Q: What is the target?

A: Prp, a ribosomal processing cysteine protease from Eubacteriales, possibly just one domain. The binder is a nanobody. Structures and outcomes alike come from computer prediction, not measurement.

Q: Here is the target: MIQAIFFKNNENIIGFEIKNHGRDIVCSAVSILSLNTVNSLEAFTDAKYSVDYDTNGGFLKCIINKNSLCEKAILLLSSLELGLKGIEIEYPKDISLKYKEV

And the starting nanobody: EVQLVESGGGLVQPGGSLRLSCAASDYTFFNQVIGWYRQAPGKGREFVAAILFRSLKRYADSVKGRFTISRDNSKNTVYLQMNSLRAEDTAVYYCAARSIFGPNDDYWGQGTQVTVSS

The two are predicted to dock like this:
């Protein structure tokens, strides 16, 4: 089961951590959404962020530096949450979303 | 079907340099972890370097400061620049494309031989 944690500060999502594996179709959907979100942060925003990943797979973490938080970065992370929530609704045994205040 | 083709191997003296290339025949490298692995005779494959996106790079401790991984998205190609080569770098070098959350989606090239010898 894929575990997705969204990190929140006040009402804003400022990061995420996704780990483990699931069914191939769910893994593929999560991979493209999360990787595209990180790529979009780099391509479309000036936000400063850290990314960590496991070269053997099954782990991706992205955190925005609070001092560089911007409307575009918040929007991109909220879009990821929307997408992963949709996947959770369709595949509730394959992915679980959690939220952590930071 | 994704096919990965390594090139750029060869024979080089200690202290020399080589540049390996990994080209994909299908799919973009955009959304996969692209890695270099190596295998010396009688040993298991070991991690060398990986890249995610344009600039998220990882290196094995044994190659840090000597090897540089990079990518050219316009050519769908990942490179491994190997400098200050040593005899212990002698191996077959494999390129792999790996899904970050897929359990069995690894694609491997055929390998290219690197031999560091005087």
């Amino acid at each position: 089961m894929i575990q997705a944690i969204f990190f929140k500060n006040n009402e804003n999502i400022i990061g995420f951590e996704i780990k483990n594996h699931g069914r191939d179709i769910v893994c593929s959907a999560v991979s493209i959404l999360s990787l595209n979100t990180v790529n979009s942060l780099e391509a479309f925003t000036d936000a400063k962020y850290s990314v960590d990943y496991d070269t053997n797979g099954g782990f991706l973490k992205c955190i925005i530096n609070k001092n560089s938080l911007c409307e575009k970065a918040i929007l991109l992370l909220s879009s990821l949450e929307l997408g992963l929530k949709g996947i959770e609704i369709e595949y509730p045994k394959d992915i679980s979303l959690k939220y952590k205040e930071v | 079907e994704v096919q990965l083709v390594e090139s750029g191997g060869g024979l080089v003296q200690p202290g020399g340099s080589l540049r390996l290339s990994c080209a994909a025949s299908d799919y973009t490298f955009f959304n996969q972890v692209i890695g270099w692995y190596r295998q010396a005779p009688g040993k298991g494959r070991e991690f060398v370097a990986a890249i995610l996106f344009r600039s998220l790079k990882r290196y094995a401790d044994s190659v840090k400061g000597r090897f540089t991984i990079s990518r050219d998205n316009s050519k769908n190609t990942v490179y491994l620049q190997m400098n200050s080569l040593r005899a212990e770098d002698t191996a077959v070098y494999y390129c792999a494309a790996r899904s970050i959350f897929g359990p069995n989606d690894d694609y491997w090239g055929q390998g290219t031989q690197v031999t560091v010898s005087s």

Where do they meet?

A: Along a helical stretch of the target and neighbouring strands and loops. Numbering runs sequentially along each chain, without an antibody scheme. The binder's CDR3 sets Ile100 and Phe101 against target residues including Leu60, while CDR2 lies over target Leu35 and Tyr53. Mutations are always in the binder, and each variant is compared with the incumbent, the best design so far.

Q: With methionine in place of Ile51 and asparagine in place of Phe101, is less affinity predicted?

A: Yes, less, and no reliable pose emerges. Ile51 only grazes the target, whereas Phe101 nestles among target Ile18, Val30, Phe59 and Leu60. Losing that ring is the likelier cause, though neither mutation is isolated.

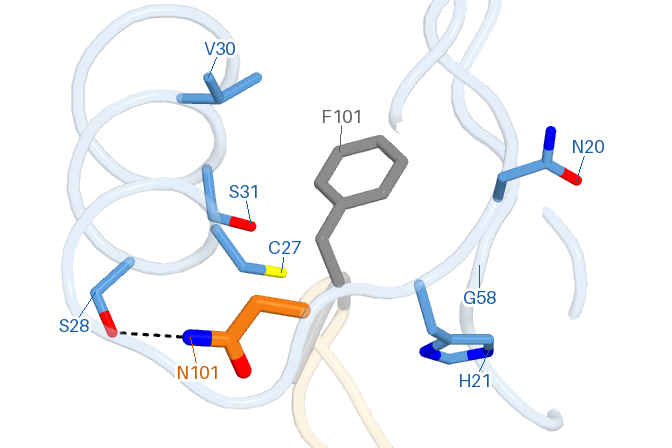
Asparagine in place of Phe101 near target Cys27, Val30 and Ser31, with the old side chain gray, the new orange and the target blue. These views use one predicted model apiece and draw its polar contacts as dashes; the text follows the consensus of the predictions, so the two can differ.

Q: Classify the predicted effect on binding of leucine in place of Phe30.

A: Essentially unchanged. This CDR1 ring only brushes target Asn39, and leucine finds no lasting contact, so little seems at stake.

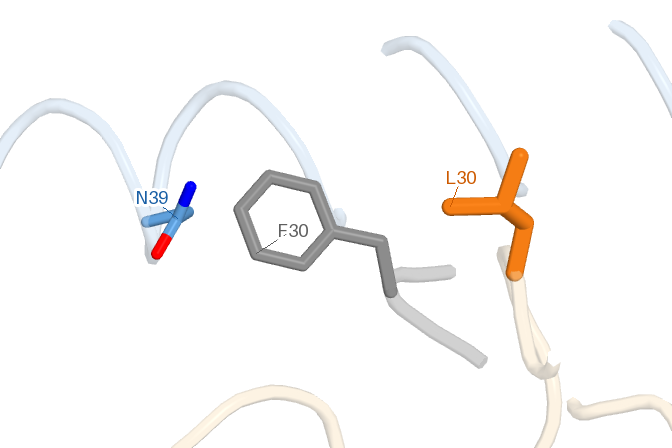
Leucine in place of Phe30, beside target Asn39.

Q: If we swap in aspartate in place of Gly102, does the modelled hold change?

A: Not really. Where glycine hardly touches, aspartate meets target Cys27 and hydrogen-bonds to Ser28. Repulsion from nearby target Asp24 may cancel the gain.

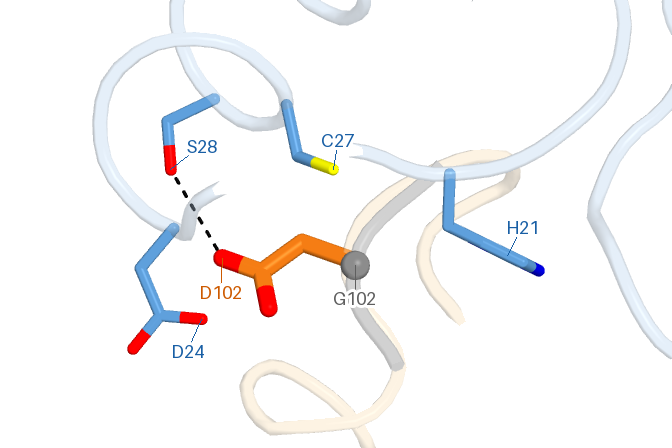
Aspartate in place of Gly102, near target Asp24, Cys27 and Ser28.

Q: What is expected from histidine in place of Phe53 and glutamine in place of Phe101?

A: Diminished binding, with no trustworthy pose. Phe53 in CDR2 rests on target Leu35, Val38 and Asn39, and Phe101 in its greasy pocket. Polar replacements plausibly suit these surfaces poorly, but their effects cannot be separated.

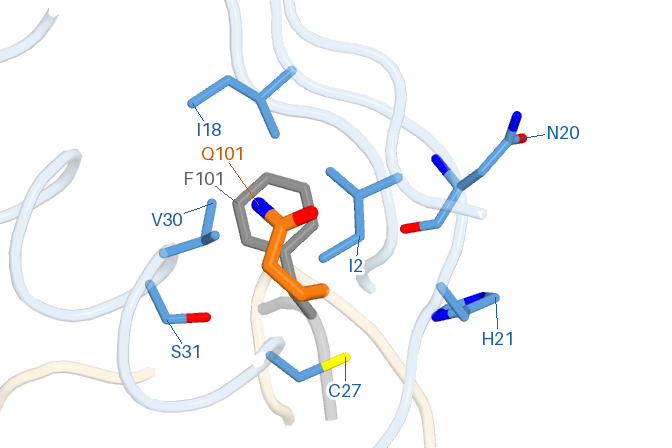
Glutamine in place of Phe101, near target Ile18, Cys27 and Val30.

Q: Determine whether predicted binding rises with threonine in place of Lys57 and lysine in place of Arg58.

A: Yes, it rises, giving a new incumbent. Position 57 remains marginal. Lys58 keeps arginine's salt bridge to target Asp52 and adds a hydrogen bond to the target's Tyr53 backbone. That may help, though both CDR2 mutations share the result.

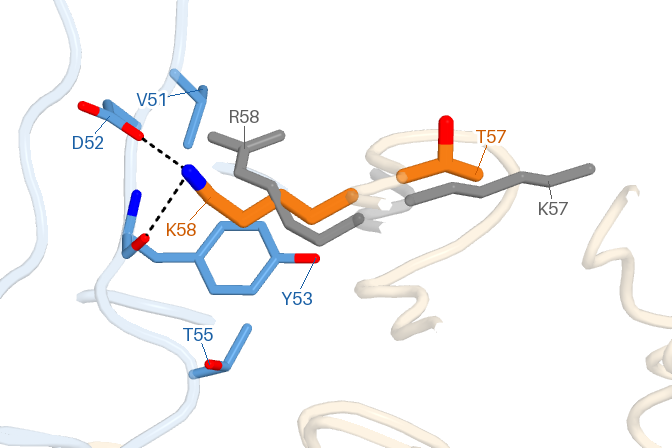
Threonine in place of Lys57 and lysine in place of Arg58, near target Asp52 and Tyr53.

Q: With tryptophan in place of Leu52 and leucine in place of Ile100, is less affinity predicted?

A: Yes, less. Tryptophan trades target Tyr53 for Val38 and Leu60, while both Leu100 and the binder's Phe53 lose target Leu35. The bulky ring may crowd its neighbours.

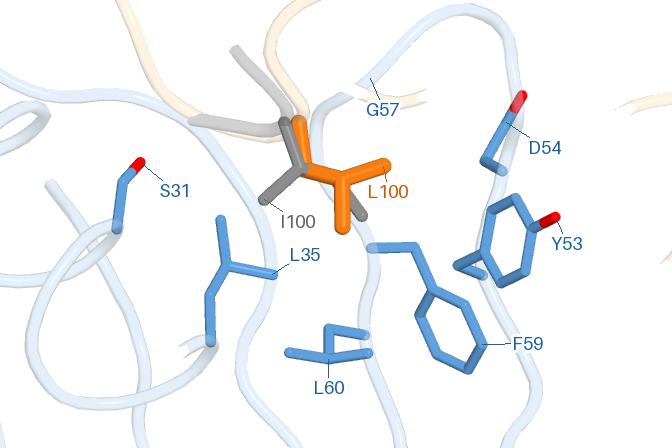
Leucine in place of Ile100, near target Leu35, Tyr53 and Leu60.

Q: Classify the predicted effect of tyrosine in place of Phe101 and tyrosine in place of Pro103.

A: Decreased binding. Tyr101 hydrogen-bonds to target Ser34 but loses packing against Cys27, Gly58 and Phe59, while position 103 leaves target Asp24. The pocket may accommodate a hydroxyl poorly, though either mutation could be responsible.

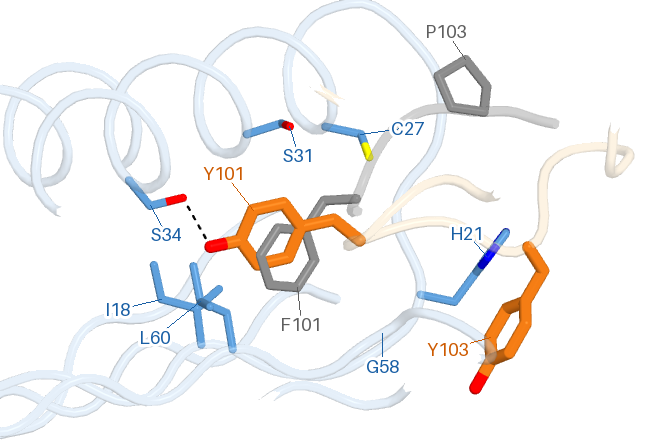
Tyrosine in place of Phe101 and of Pro103, near target His21, Ser34 and Leu60.

Q: If we swap in glycine in place of Phe101, does the modelled hold change?

A: Yes, it weakens. The backbone hydrogen bond to target Ser31 survives, but all the ring's packing vanishes. This lone mutation points to the side chain itself as an anchor.

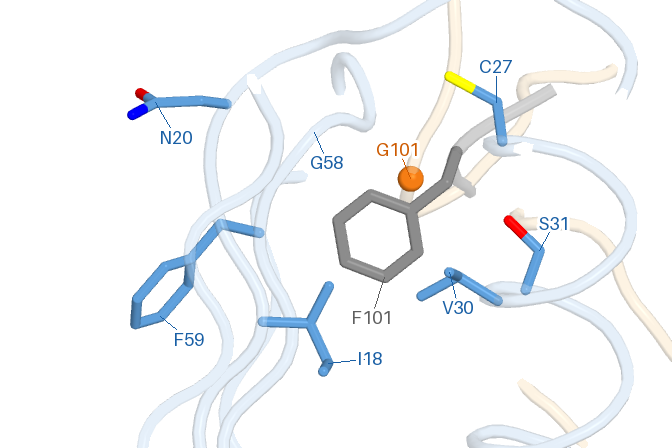
Glycine in place of Phe101, near target Ile18, Val30 and Phe59.

Q: What is expected from tyrosine in place of Phe53 and asparagine in place of Leu56?

A: Enhanced binding, so this becomes the incumbent. The new tyrosine keeps target Asn39 but leaves Leu35 and Val38, while asparagine preserves leucine's contacts with target Val51 and Tyr53. The binder's Ser55 gains hydrogen bonds to target Glu42, and its Phe30 backbone one to Asn39. Together, the mutations may settle CDR2 against this polar edge.

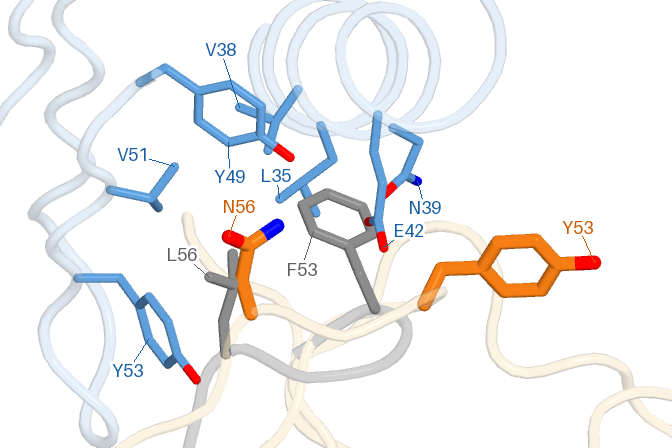
Tyrosine in place of Phe53 and asparagine in place of Leu56, near target Asn39, Glu42 and Val51.

Q: Determine whether predicted binding rises with arginine in place of Lys58 and tryptophan in place of Phe101.

A: No, it falls. Arginine keeps the salt bridge but drops the bond to the target's Tyr53 backbone. Tryptophan occupies the pocket yet loses the backbone bonds to target His21 and Ser31, gaining one to Asn20. Either loss could matter.

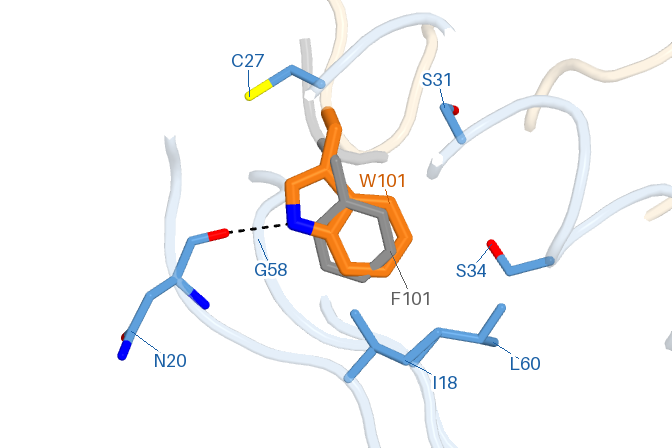
Tryptophan in place of Phe101, near target Ile18, Asn20 and Ser31.

Q: With leucine in place of Ile100 alone, is less affinity predicted?

A: No, about the same. Leucine gives up target Ser31 but keeps Leu35, Tyr53, Leu60 and the backbone bond to Gly58. This suggests that tryptophan at 52 drove the earlier pair's decline.

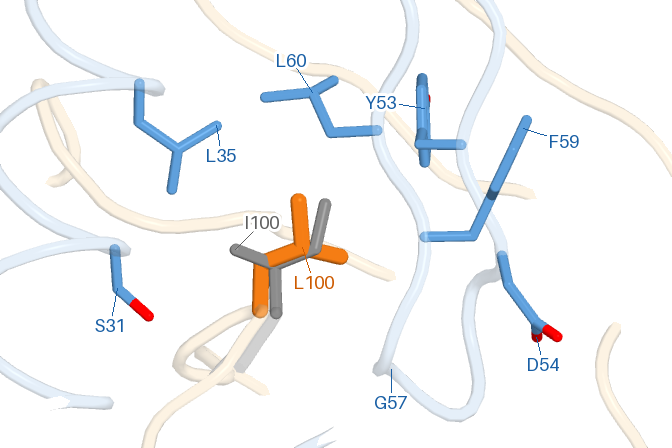
Leucine in place of Ile100, near target Ser31, Leu35 and Leu60.

Q: Classify the predicted effect of methionine in place of Arg98.

A: Binding is essentially unchanged. This CDR3 position exchanges a hydrogen bond to the target's Thr55 backbone for packing on that residue, so its charge seems dispensable.

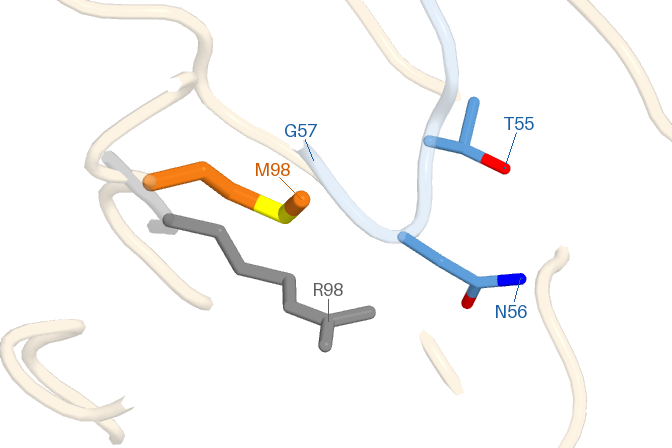
Methionine in place of Arg98, near target Thr55 and Asn56.

Q: If we swap in serine in place of Phe30, does the modelled hold change?

A: Yes, it improves, and serine joins the incumbent. Both residues bond to target Asn39 through their backbone, so the contacts leave the gain unexplained.

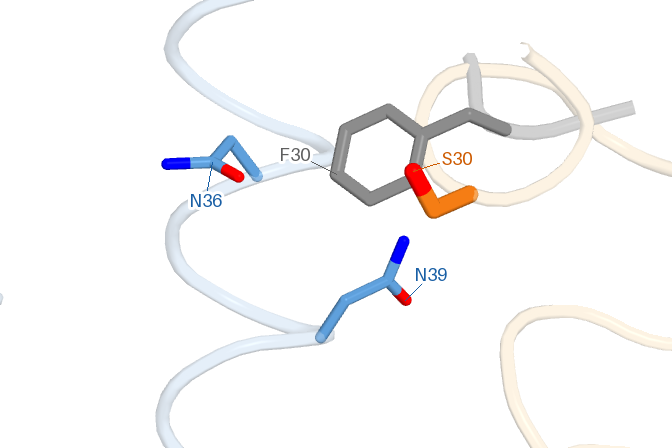
Serine in place of Phe30, near target Asn36 and Asn39.

Q: What is expected from glutamine in place of Asn56 and serine in place of Gly102?

A: Diminished binding. Ser102 adds hydrogen bonds to target Ser28 and Ser31. However, glutamine loses the bond asparagine now makes to target Tyr49, and the binder's Arg54 and Ser55 lose backbone bonds to target Glu42. The longer side chain may unsettle CDR2, though it is not tested alone.

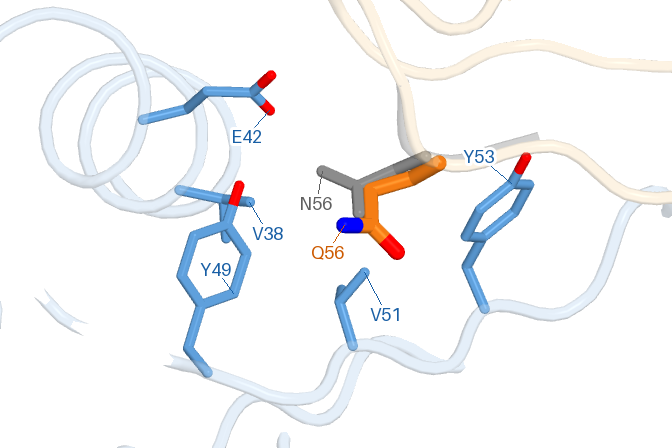
Glutamine in place of Asn56, near target Glu42, Tyr49 and Val51.

Q: Determine whether predicted binding rises with leucine in place of Ala50 and isoleucine in place of Leu52.

A: No, it falls. Both keep target Tyr53, adding Thr55 and Leu35 respectively, but the binder's Asn56 loses target Tyr49 and Val51, and Arg54 loses target Glu42. The added bulk and altered branching may displace CDR2.

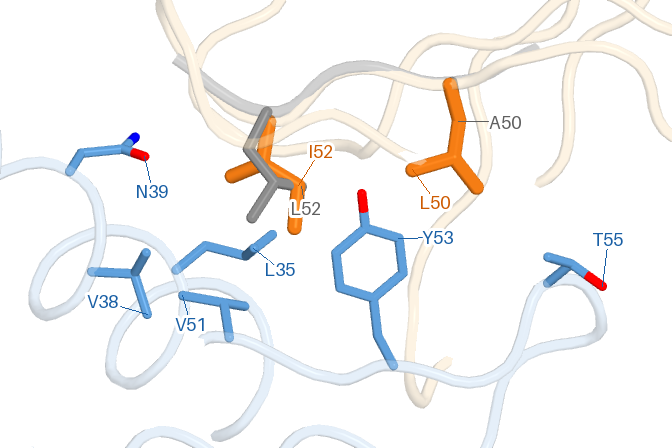
Leucine in place of Ala50 and isoleucine in place of Leu52, near target Leu35, Tyr53 and Thr55.

Q: With glycine in place of Asn31 and leucine in place of Ser99, is less affinity predicted?

A: No, more, and both enter the incumbent. Position 31 in CDR1 only skims the target either way. Leu99 replaces a hydrogen bond to target Ser31 with packing on Ser28 and Ser31, and the binder's Ile100 regains contact with that same Ser31. Fuller coverage of the helix may help, but the credit cannot be divided.

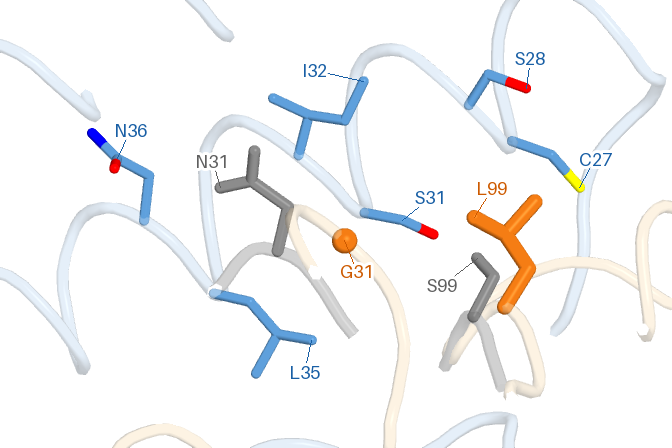
Glycine in place of Asn31 and leucine in place of Ser99, near target Ser28, Ser31 and Ile32.

Q: Classify the predicted effect of leucine in place of Ile100 on this incumbent.

A: Binding is essentially unchanged. Contact with target Ser31 goes, while Leu35, Leu60 and the Gly58 backbone bond stay. Either branched hydrocarbon seems to serve.

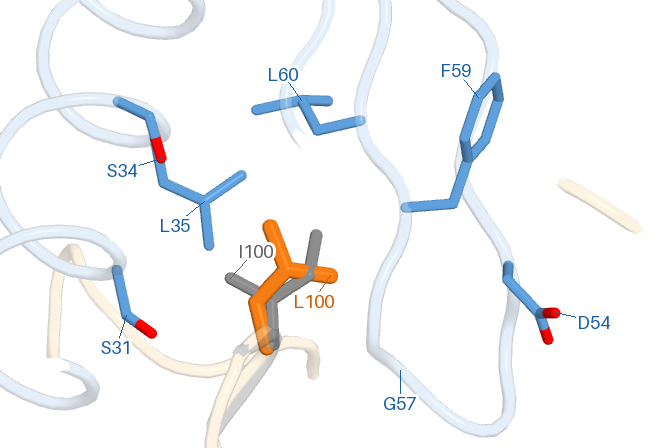
Leucine in place of Ile100, near target Ser31, Leu35 and Leu60.

Q: If we swap in serine in place of Pro103, does the modelled hold change?

A: Not really. Proline only grazes target His21, Gly22 and Cys27, and serine makes no persistent contact, suggesting a peripheral position.

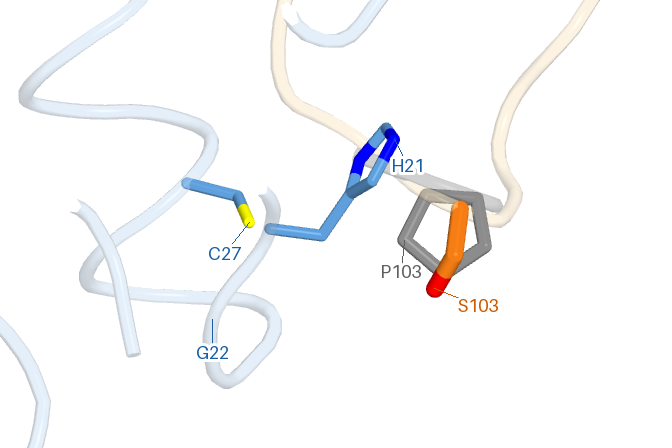
Serine in place of Pro103, near target His21, Gly22 and Cys27.

Q: Which design is best overall?

A: The one carrying Ser30, Gly31, Tyr53, Asn56, Thr57, Lys58 and Leu99. It is predicted to bind far better than the start, with a confidently modelled interface.

Its sequence: EVQLVESGGGLVQPGGSLRLSCAASDYTFSGQVIGWYRQAPGKGREFVAAILYRSNTKYADSVKGRFTISRDNSKNTVYLQMNSLRAEDTAVYYCAARLIFGPNDDYWGQGTQVTVSS

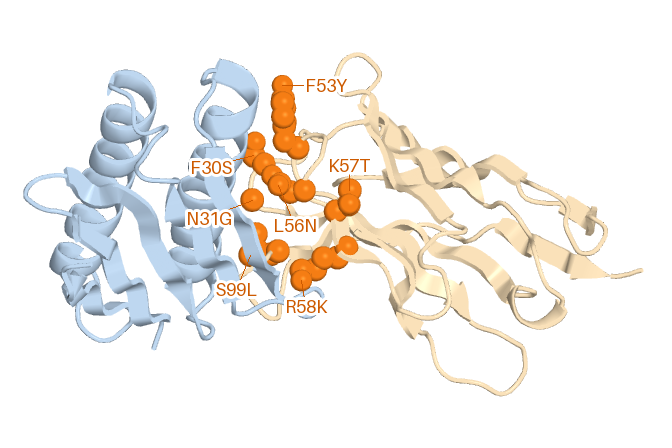
The final complex, with the target pale blue, the binder pale orange and side chains differing from the start as orange spheres.

Q: What does this target want from a binder?

A: In CDR3, the predictions favor phenylalanine at 101, filling the pocket of target Ile18, Val30, Phe59 and Leu60. Beside it they favor isoleucine or leucine at 100, backbone-bonded to target Gly58, and leucine at 99 against the helix, which arrives together with glycine at 31.

In CDR2, they favor leucine at 52 on target Leu35 and Tyr53, and lysine at 58 facing target Asp52, introduced with threonine at 57. They also favor tyrosine at 53 paired with asparagine at 56, in a loop that hydrogen-bonds to target Glu42 and Tyr49. Serine is preferred at binder position 30, while 98 and 103 tolerate the changes tried.

Avoid replacing Phe101, since every variant that does so fares worse, although only glycine is tested alone. Be wary, too, of extra bulk at 50, 52 or 56: such variants add contacts in one place while losing others along CDR2, and are predicted to bind less well.